Client: The target is region 1.1 of a Romboutsia sigma-70 factor: MNEKLKQEVMDEFINLFKELDKGEMKKVIEYIEKLMVGDLADLIEKGKEEGILTKVEIVNAFKKANLDEVQMNYLYNRIVDLGITISE

The starting antibody Fv is: VH: EVQLVQSGAEVKKPGESLKISCKGSGYDFTKYNIGWVRQMPGKGLEWMGVIVPKRGITRYSPSFQGQVTISADKSISTAYLQWSSLKASDTAMYYCARVARYGGYAYGYSGMDVWGKGTTVTVSS VL: QSVLTQPPSASGTPGQRVTISCSGSSSNIGRYDTYWYQQLPGTAPKLFIYRNNERPSGVPDRFSGSKSGTSASLAISGLRSEDEADYYCAAYDNIGQIAVFGTGTKVTVL

The two are predicted to dock like this:
Amino acid sequence: MNEKLKQEVMDEFINLFKELDKGEMKKVIEYIEKLMVGDLADLIEKGKEEGILTKVEIVNAFKKANLDEVQMNYLYNRIVDLGITISE
Amino acid sequence: EVQLVQSGAEVKKPGESLKISCKGSGYDFTKYNIGWVRQMPGKGLEWMGVIVPKRGITRYSPSFQGQVTISADKSISTAYLQWSSLKASDTAMYYCARVARYGGYAYGYSGMDVWGKGTTVTVSS
Amino acid sequence: QSVLTQPPSASGTPGQRVTISCSGSSSNIGRYDTYWYQQLPGTAPKLFIYRNNERPSGVPDRFSGSKSGTSASLAISGLRSEDEADYYCAAYDNIGQIAVFGTGTKVTVL
Repeated sequence: MNEKLKQEVMDEFINLFKELDKGEMKKVIEYIEKLMVGDLADLIEKGKEEGILTKVEIVNAFKKANLDEVQMNYLYNRIVDLGITISE
Repeated sequence: EVQLVQSGAEVKKPGESLKISCKGSGYDFTKYNIGWVRQMPGKGLEWMGVIVPKRGITRYSPSFQGQVTISADKSISTAYLQWSSLKASDTAMYYCARVARYGGYAYGYSGMDVWGKGTTVTVSS
Repeated sequence: QSVLTQPPSASGTPGQRVTISCSGSSSNIGRYDTYWYQQLPGTAPKLFIYRNNERPSGVPDRFSGSKSGTSASLAISGLRSEDEADYYCAAYDNIGQIAVFGTGTKVTVL
């Protein structure tokens, strides 16, 4: 049940990426699809439950993806697309 | 029964401080965000801000950032709206409301399913 | 800041259908779900439509919501005198990362 909910959250998040411009996003999408469970899914689920995530939480969760500033800003915008506010 | 009970009407003078309260009952207070809404006399609804009571994290509309403080004491299931120095233009009805959750999630702060009856604040010289 | 625009008033006779528009932008209604509130005179608002077109328990099915592009609409079919109230739309806005309300519509039953 918890794992099924996490998968549904990640599927919704990934689908937002697929409905938008694919260029700069492709590497981010591939990273998310390879990491379907764990800390990333927990982060997005928390954001959807509480409506707010801190920037520190997001940076830490995506640290291993080694994203540049442009990719990080794109990621922030996709999180906000889910209706999740990003606080400092 | 899920309820939000707001503190009573206030009559104040410009420059005075004020803290009004919103007590939740009949549900787990820490699981739902609390929003604050202003309605000036004869005017529409204005979204002021929201608090995540579990963590104390807040978000304000730009029009209210720096003008009010939203806080909560989760040990007594109460959210607060506070001014350090009231202005006559703060005269309004103030509602607290619980942000609804759909499938366990609270998207976007726009769906508020339980409302307090409001606290009238009158600021006159 | 973004604003959701509603007509100031709408009216109908008992039994008629009244619609209320809510005009937004790609930063709010074009991206996020729309919510609708009824405010009877002297009372707190009450949620009538959530997630564009769903009704909370206890809201009559003669109230319906819809959305197209950057605009949303509330329809009241079979208008009754007790529907005389102010109606507000609301949506999340990604520019401010906040919720915003519409300007409000007073519905009058003639």

Where do they meet?

Consultant: The site spans the target's helical residues Lys48 to Glu50 and Val80 to Asp81, the loop residues Gly51 and Gly83, and strands carrying Ile52 and Thr85. The heavy chain (HC) mainly covers the stretch around Glu50, and the light chain (LC) covers Val80 to Ile86. Numbering is sequential along each chain. Every structure and outcome here is computed, with no experimental check.

Client: Any binding penalty from LC p.Tyr32Lys + p.Tyr92Arg?

Consultant: Yes, a large predicted penalty. In the parent, our best design so far, LC Tyr32 hydrogen-bonds to the backbone of target Val80 and rests against Asp81 and Gly83. LC Tyr92 also covers target Gly83 and hydrogen-bonds to Thr85. The variant has no reliable placement. Glycine leaves backbone exposed, which flat rings may cover better than flexible, charged chains.

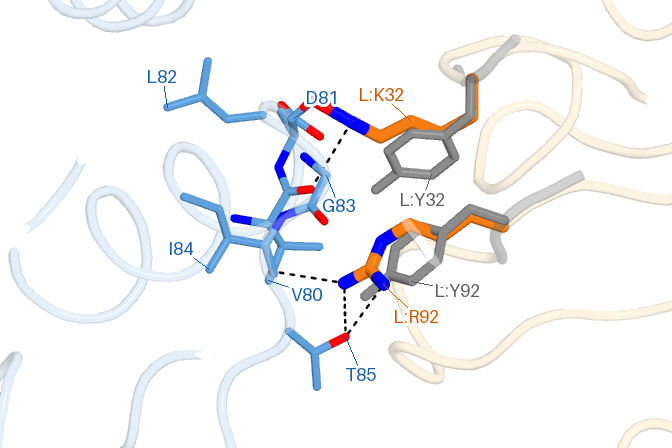
LC p.Tyr32Lys + p.Tyr92Arg near target Val80, Asp81, Gly83 and Thr85, with old side chains gray, new ones orange and target residues blue. The close-ups each come from a single predicted structure, whose polar contacts are dashed; the description keeps to bonds found in a majority of the models.

Client: How would you tag LC p.Arg31Lys: better, worse or tie?

Consultant: A predicted tie, so the parent stays. Lysine keeps this CDR-L1 position's salt bridge to target Asp81 and also lies against that residue. Either positive side chain seems adequate.

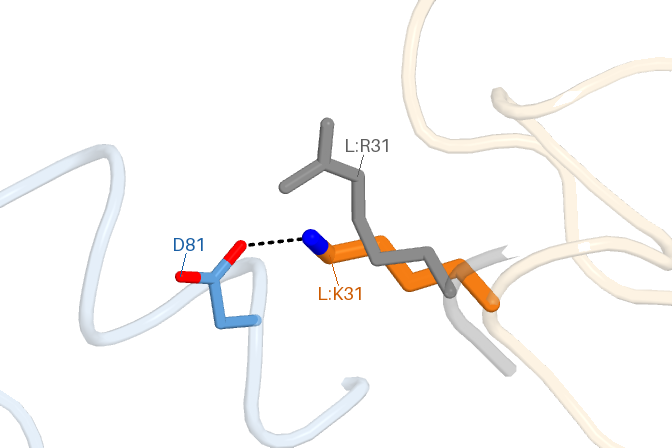
LC p.Arg31Lys beside target Asp81.

Client: Could LC p.Tyr92Arg alone weaken the interaction?

Consultant: Yes, it likely weakens it greatly. With the CDR-L3 tyrosine gone from target Gly83 and Thr85, no trustworthy pose emerges. Arginine can donate hydrogen bonds, but it probably suits this uncharged patch poorly. It is damaging even with LC Tyr32 intact.

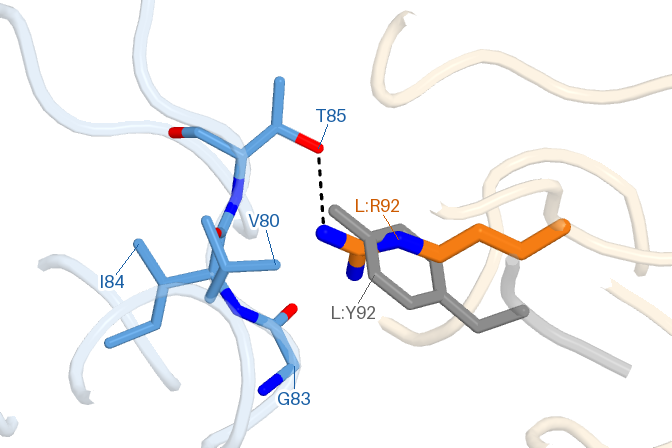
LC p.Tyr92Arg near target Val80, Gly83 and Thr85.

Client: Does HC p.Arg55Thr carry a penalty?

Consultant: Yes, a predicted one. HC Arg55, in CDR-H2, forms salt bridges with target Glu50 and Glu57 and hydrogen-bonds to the Ile52 backbone, despite lying against the similarly charged Lys46. Threonine presumably lacks the reach and charge for that job, and the variant's position is uncertain.

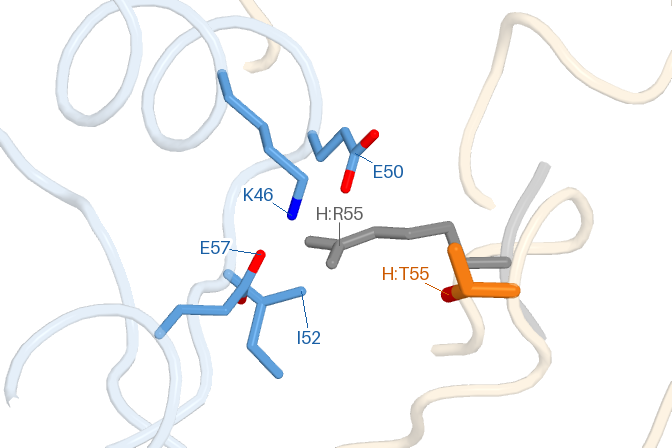
HC p.Arg55Thr among target Lys46, Glu50, Ile52 and Glu57.

Client: Better, worse or tie for LC p.Tyr32Asn?

Consultant: Worse, as predicted, and without a dependable pose. Asparagine can hydrogen-bond, but it may be too small to replace the ring's contact with target Asp81 and its neighbours.

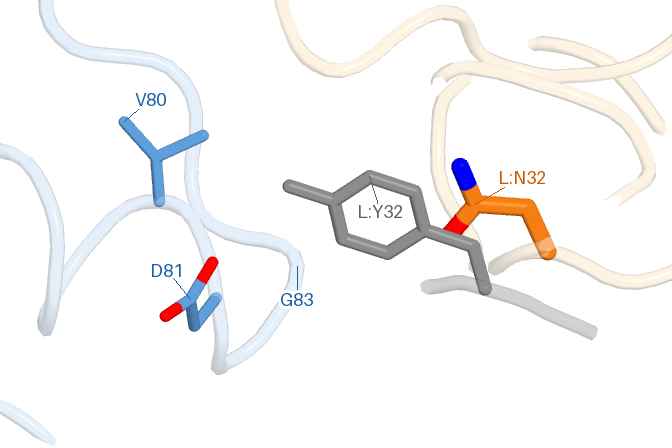
LC p.Tyr32Asn near target Val80, Asp81 and Gly83.

Client: Might LC p.Tyr32Arg loosen the interaction?

Consultant: Yes, it likely does. Arginine could in principle pair with target Asp81, yet no convincing arrangement replaces the tyrosine's contacts. LC Arg31 already pairs with that aspartate, so shape may matter more here than added charge.

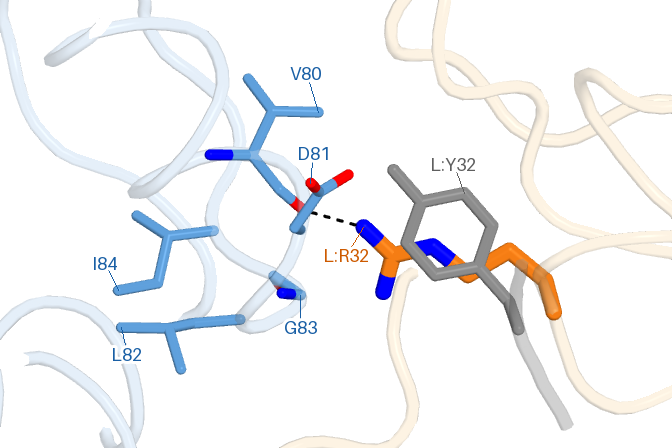
LC p.Tyr32Arg near target Val80, Asp81 and Gly83.

Client: Is there a cost to HC p.Arg55Ile?

Consultant: Yes, a heavy predicted cost. Isoleucine's side chain can make neither the salt bridges to target Glu50 and Glu57 nor the hydrogen bond to Ile52, and the complex cannot be placed confidently. Together with threonine, it suggests that this acidic spot favors a long, positive side chain.

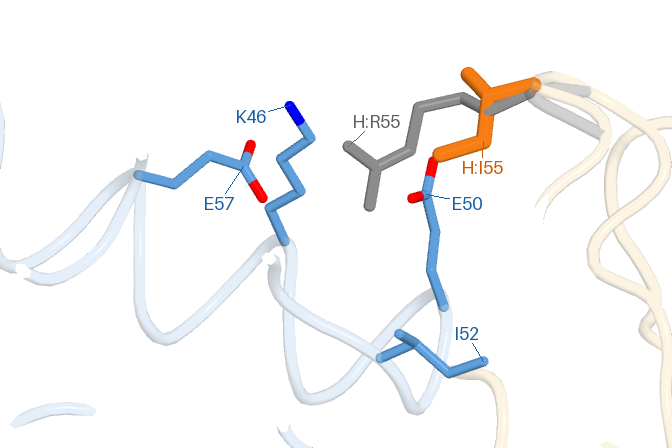
HC p.Arg55Ile laid onto the parent's pose, with target Lys46, Glu50, Ile52 and Glu57.

Client: Which tag goes on LC p.Tyr92Asn?

Consultant: Worse, by prediction. Again the pose is unresolved. Asparagine is probably too short to cover target Gly83 while reaching Thr85, as tyrosine does. Neither polar replacement stands in for that ring, and the starting design remains the parent.

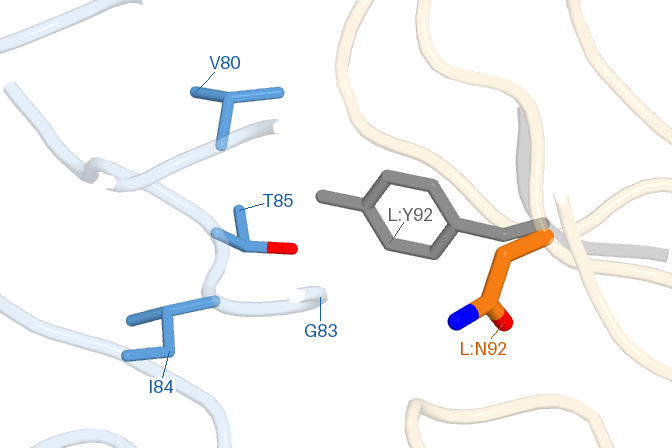
LC p.Tyr92Asn near target Val80, Gly83 and Thr85.

Client: Could HC p.Tyr109Leu + LC p.Gln97Ser weaken binding?

Consultant: Yes, a severe weakening is expected. HC Tyr109, in CDR-H3, lies against target Gly51, Ile52 and Thr85, hydrogen-bonding to Thr85 and the Gly51 backbone. LC Gln97, in CDR-L3, touches target Val80 and Thr85, bonds to Thr85 through its own backbone, and hydrogen-bonds to the Ile86 backbone. Both positions shrink and no reliable pose results, so I cannot divide the blame.

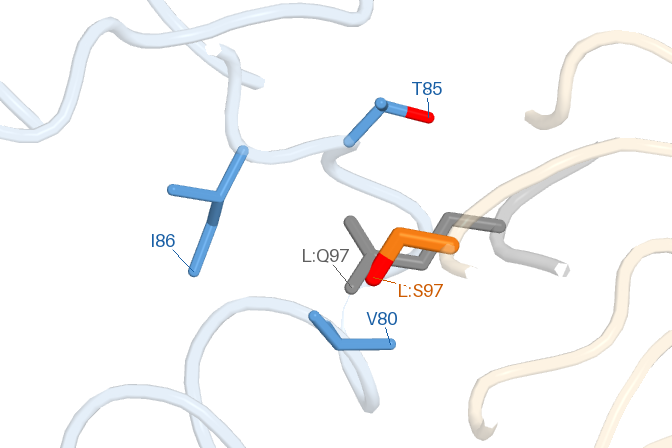
LC p.Gln97Ser near target Val80, Thr85 and Ile86.

Client: Any penalty from LC p.Tyr32His + p.Thr34Val?

Consultant: None; the prediction is a bonus, and this becomes the parent. LC His32 keeps a flat ring against target Asp81 but gives up the Val80 hydrogen bond and the Gly83 contact. LC position 34 makes no lasting target contact before or after. LC Asn94 now touches target Val80 and hydrogen-bonds to Asp81, while HC Val52 loses contact with target Glu50, and HC Arg55 stops packing against target Lys46. The smaller ring may let the loops settle differently, but neither substitution can take the credit alone.

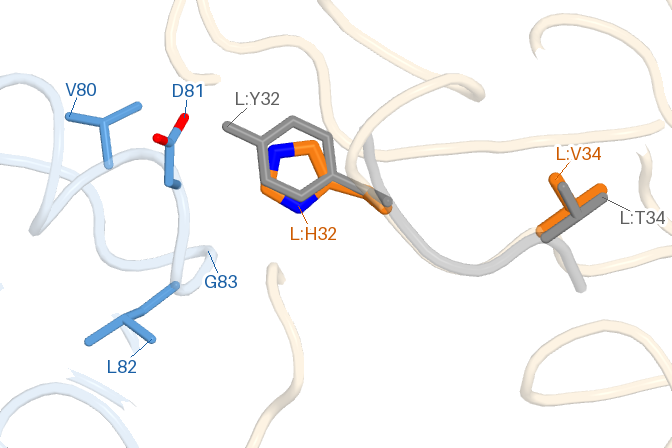
LC p.Tyr32His + p.Thr34Val with target Val80, Asp81 and Gly83.

Client: And your tag for HC p.Asp28Thr + HC p.Arg101Lys + LC p.Arg31Lys?

Consultant: Better in the prediction, and all three carry forward. HC Arg101 only grazes target Glu49, whereas lysine hydrogen-bonds to its backbone. HC Tyr105 gains contact with target Val9. HC position 28 has no persistent contact either way, and LC Lys31 keeps the salt bridge to target Asp81. That substitution tied alone in an earlier parent, so the new Glu49 bond is a plausible contributor, though nothing isolates it.

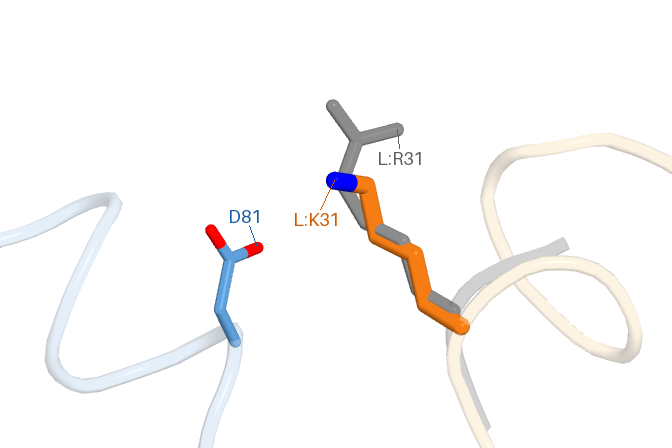
LC p.Arg31Lys beside target Asp81.

Client: Could LC p.Gln97Leu weaken the interaction?

Consultant: Yes, it likely weakens it sharply. Leucine still touches target Val80 but loses the contact with Thr85 and the hydrogen bonds to Thr85 and Ile86. HC Tyr109 also loses its bond to target Thr85. A new backbone-to-backbone bond between HC Gly108 and target Gly83 does not compensate. The target's strand seems to need a polar partner here.

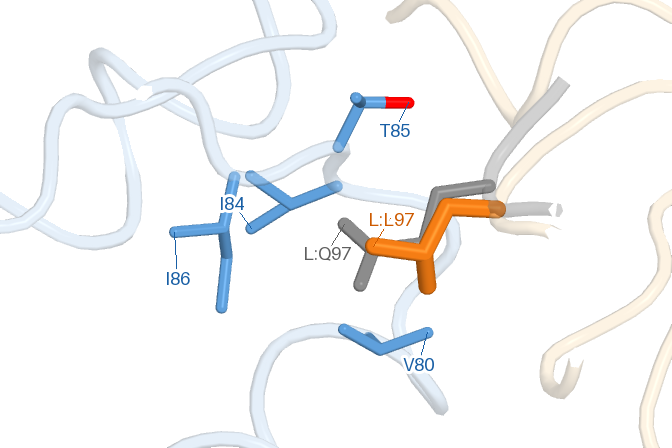
LC p.Gln97Leu near target Val80, Thr85 and Ile86.

Client: Does HC p.Tyr107Gln bring a penalty?

Consultant: None is predicted, and no bonus either, so the parent stays. This CDR-H3 tyrosine only brushes target Lys48, and glutamine makes no consistent contact. There is apparently little to lose.

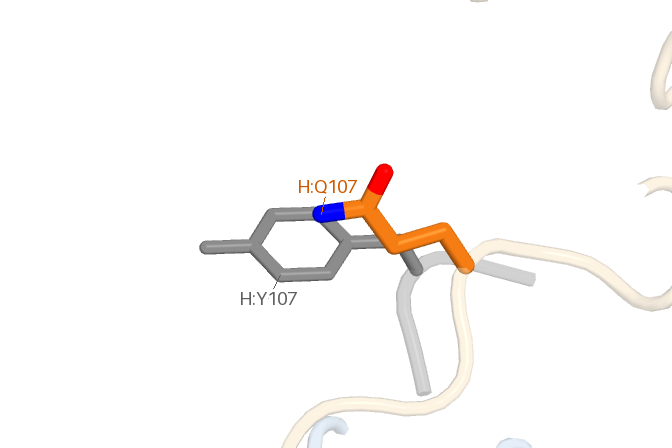
HC p.Tyr107Gln, with no target residue close enough to be drawn.

Client: Better, worse or tie for HC p.Lys101Asn + p.Tyr109Ile?

Consultant: Predicted worse. HC Asn101 loses the bond to target Glu49. HC Ile109 touches target Ile52 but abandons Gly51 and Thr85. Nearby, HC Tyr105 leaves target Val9 and Glu49, and HC Ala106 loses its backbone bond to target Lys48. New contacts from HC Val52 to target Glu50 and HC Tyr107 to target Lys48 do not make up for this. CDR-H3 appears to shift, and either substitution could be responsible.

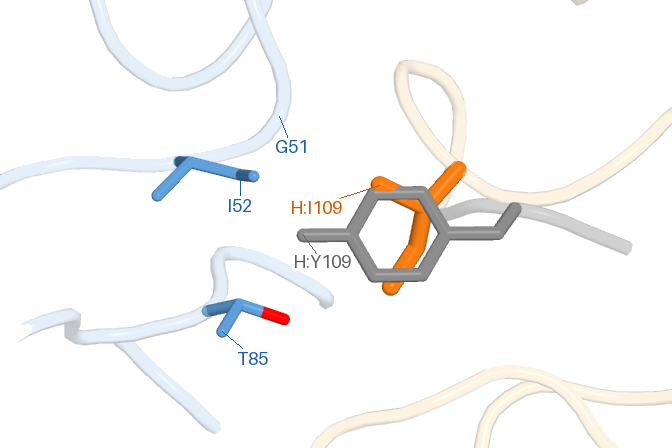
HC p.Tyr109Ile near target Gly51, Ile52 and Thr85.

Client: Could HC p.Tyr109Phe weaken binding?

Consultant: Unlikely; it is predicted to strengthen it, and it becomes the parent. Removing the hydroxyl costs the hydrogen bonds to target Gly51 and Thr85, but the ring still covers both and now also contacts Ile52. A buried hydroxyl must shed water, so its bonds may bring little net benefit. The ring seems to be what counts, which fits the leucine and isoleucine results, although both came with other substitutions.

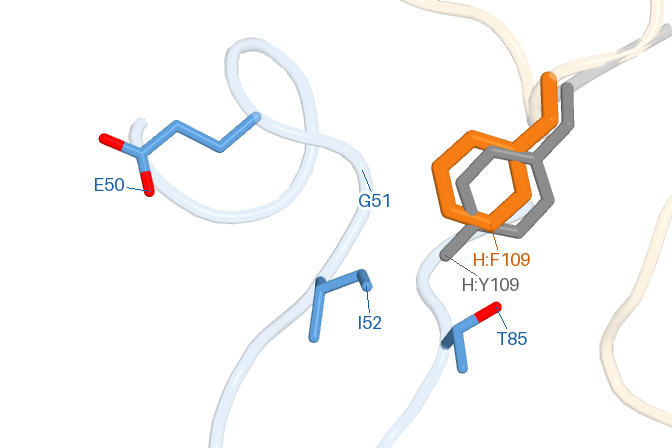
HC p.Tyr109Phe near target Glu50, Gly51, Ile52 and Thr85.

Client: Which design is best overall?

Consultant: That one, carrying HC p.Asp28Thr + p.Arg101Lys + p.Tyr109Phe and LC p.Arg31Lys + p.Tyr32His + p.Thr34Val. It is predicted to be far better than the start, with moderate confidence in its interface. Its sequence is: VH: EVQLVQSGAEVKKPGESLKISCKGSGYTFTKYNIGWVRQMPGKGLEWMGVIVPKRGITRYSPSFQGQVTISADKSISTAYLQWSSLKASDTAMYYCARVAKYGGYAYGFSGMDVWGKGTTVTVSS VL: QSVLTQPPSASGTPGQRVTISCSGSSSNIGKHDVYWYQQLPGTAPKLFIYRNNERPSGVPDRFSGSKSGTSASLAISGLRSEDEADYYCAAYDNIGQIAVFGTGTKVTVL

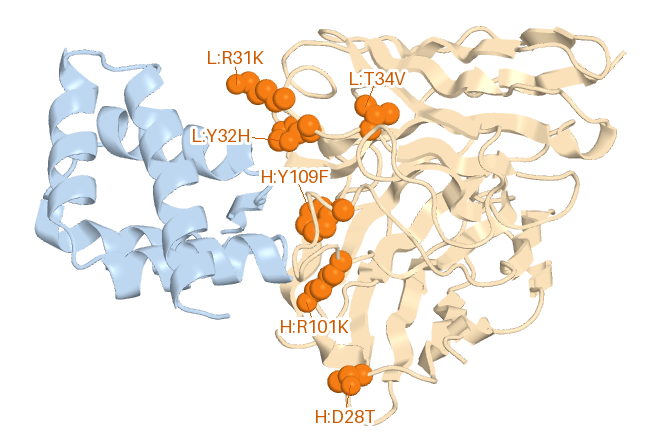
The whole final complex, with the target pale blue, the binder pale orange and side chains that differ from the start as orange spheres.

Client: What does this target want from a binder?

Consultant: The predictions favor rings over its exposed glycines: phenylalanine at HC 109 across target Gly51, Ile52 and Thr85, and tyrosine at LC 92 across target Gly83 and Thr85. They favor arginine at HC 55 for target Glu50 and Glu57, and glutamine at LC 97 for the target's Thr85 and Ile86 strand.

Around target Asp81, they favor lysine or arginine at LC 31 and a ring at LC 32, where the best design has histidine alongside LC Val34. Lysine at HC 101 appears to suit the backbone of target Glu49, while HC 107 tolerates glutamine.

They argue against arginine or asparagine at LC 32 and 92, short uncharged side chains at HC 55, leucine at LC 97 and, less certainly, aliphatic replacements for the ring at HC 109.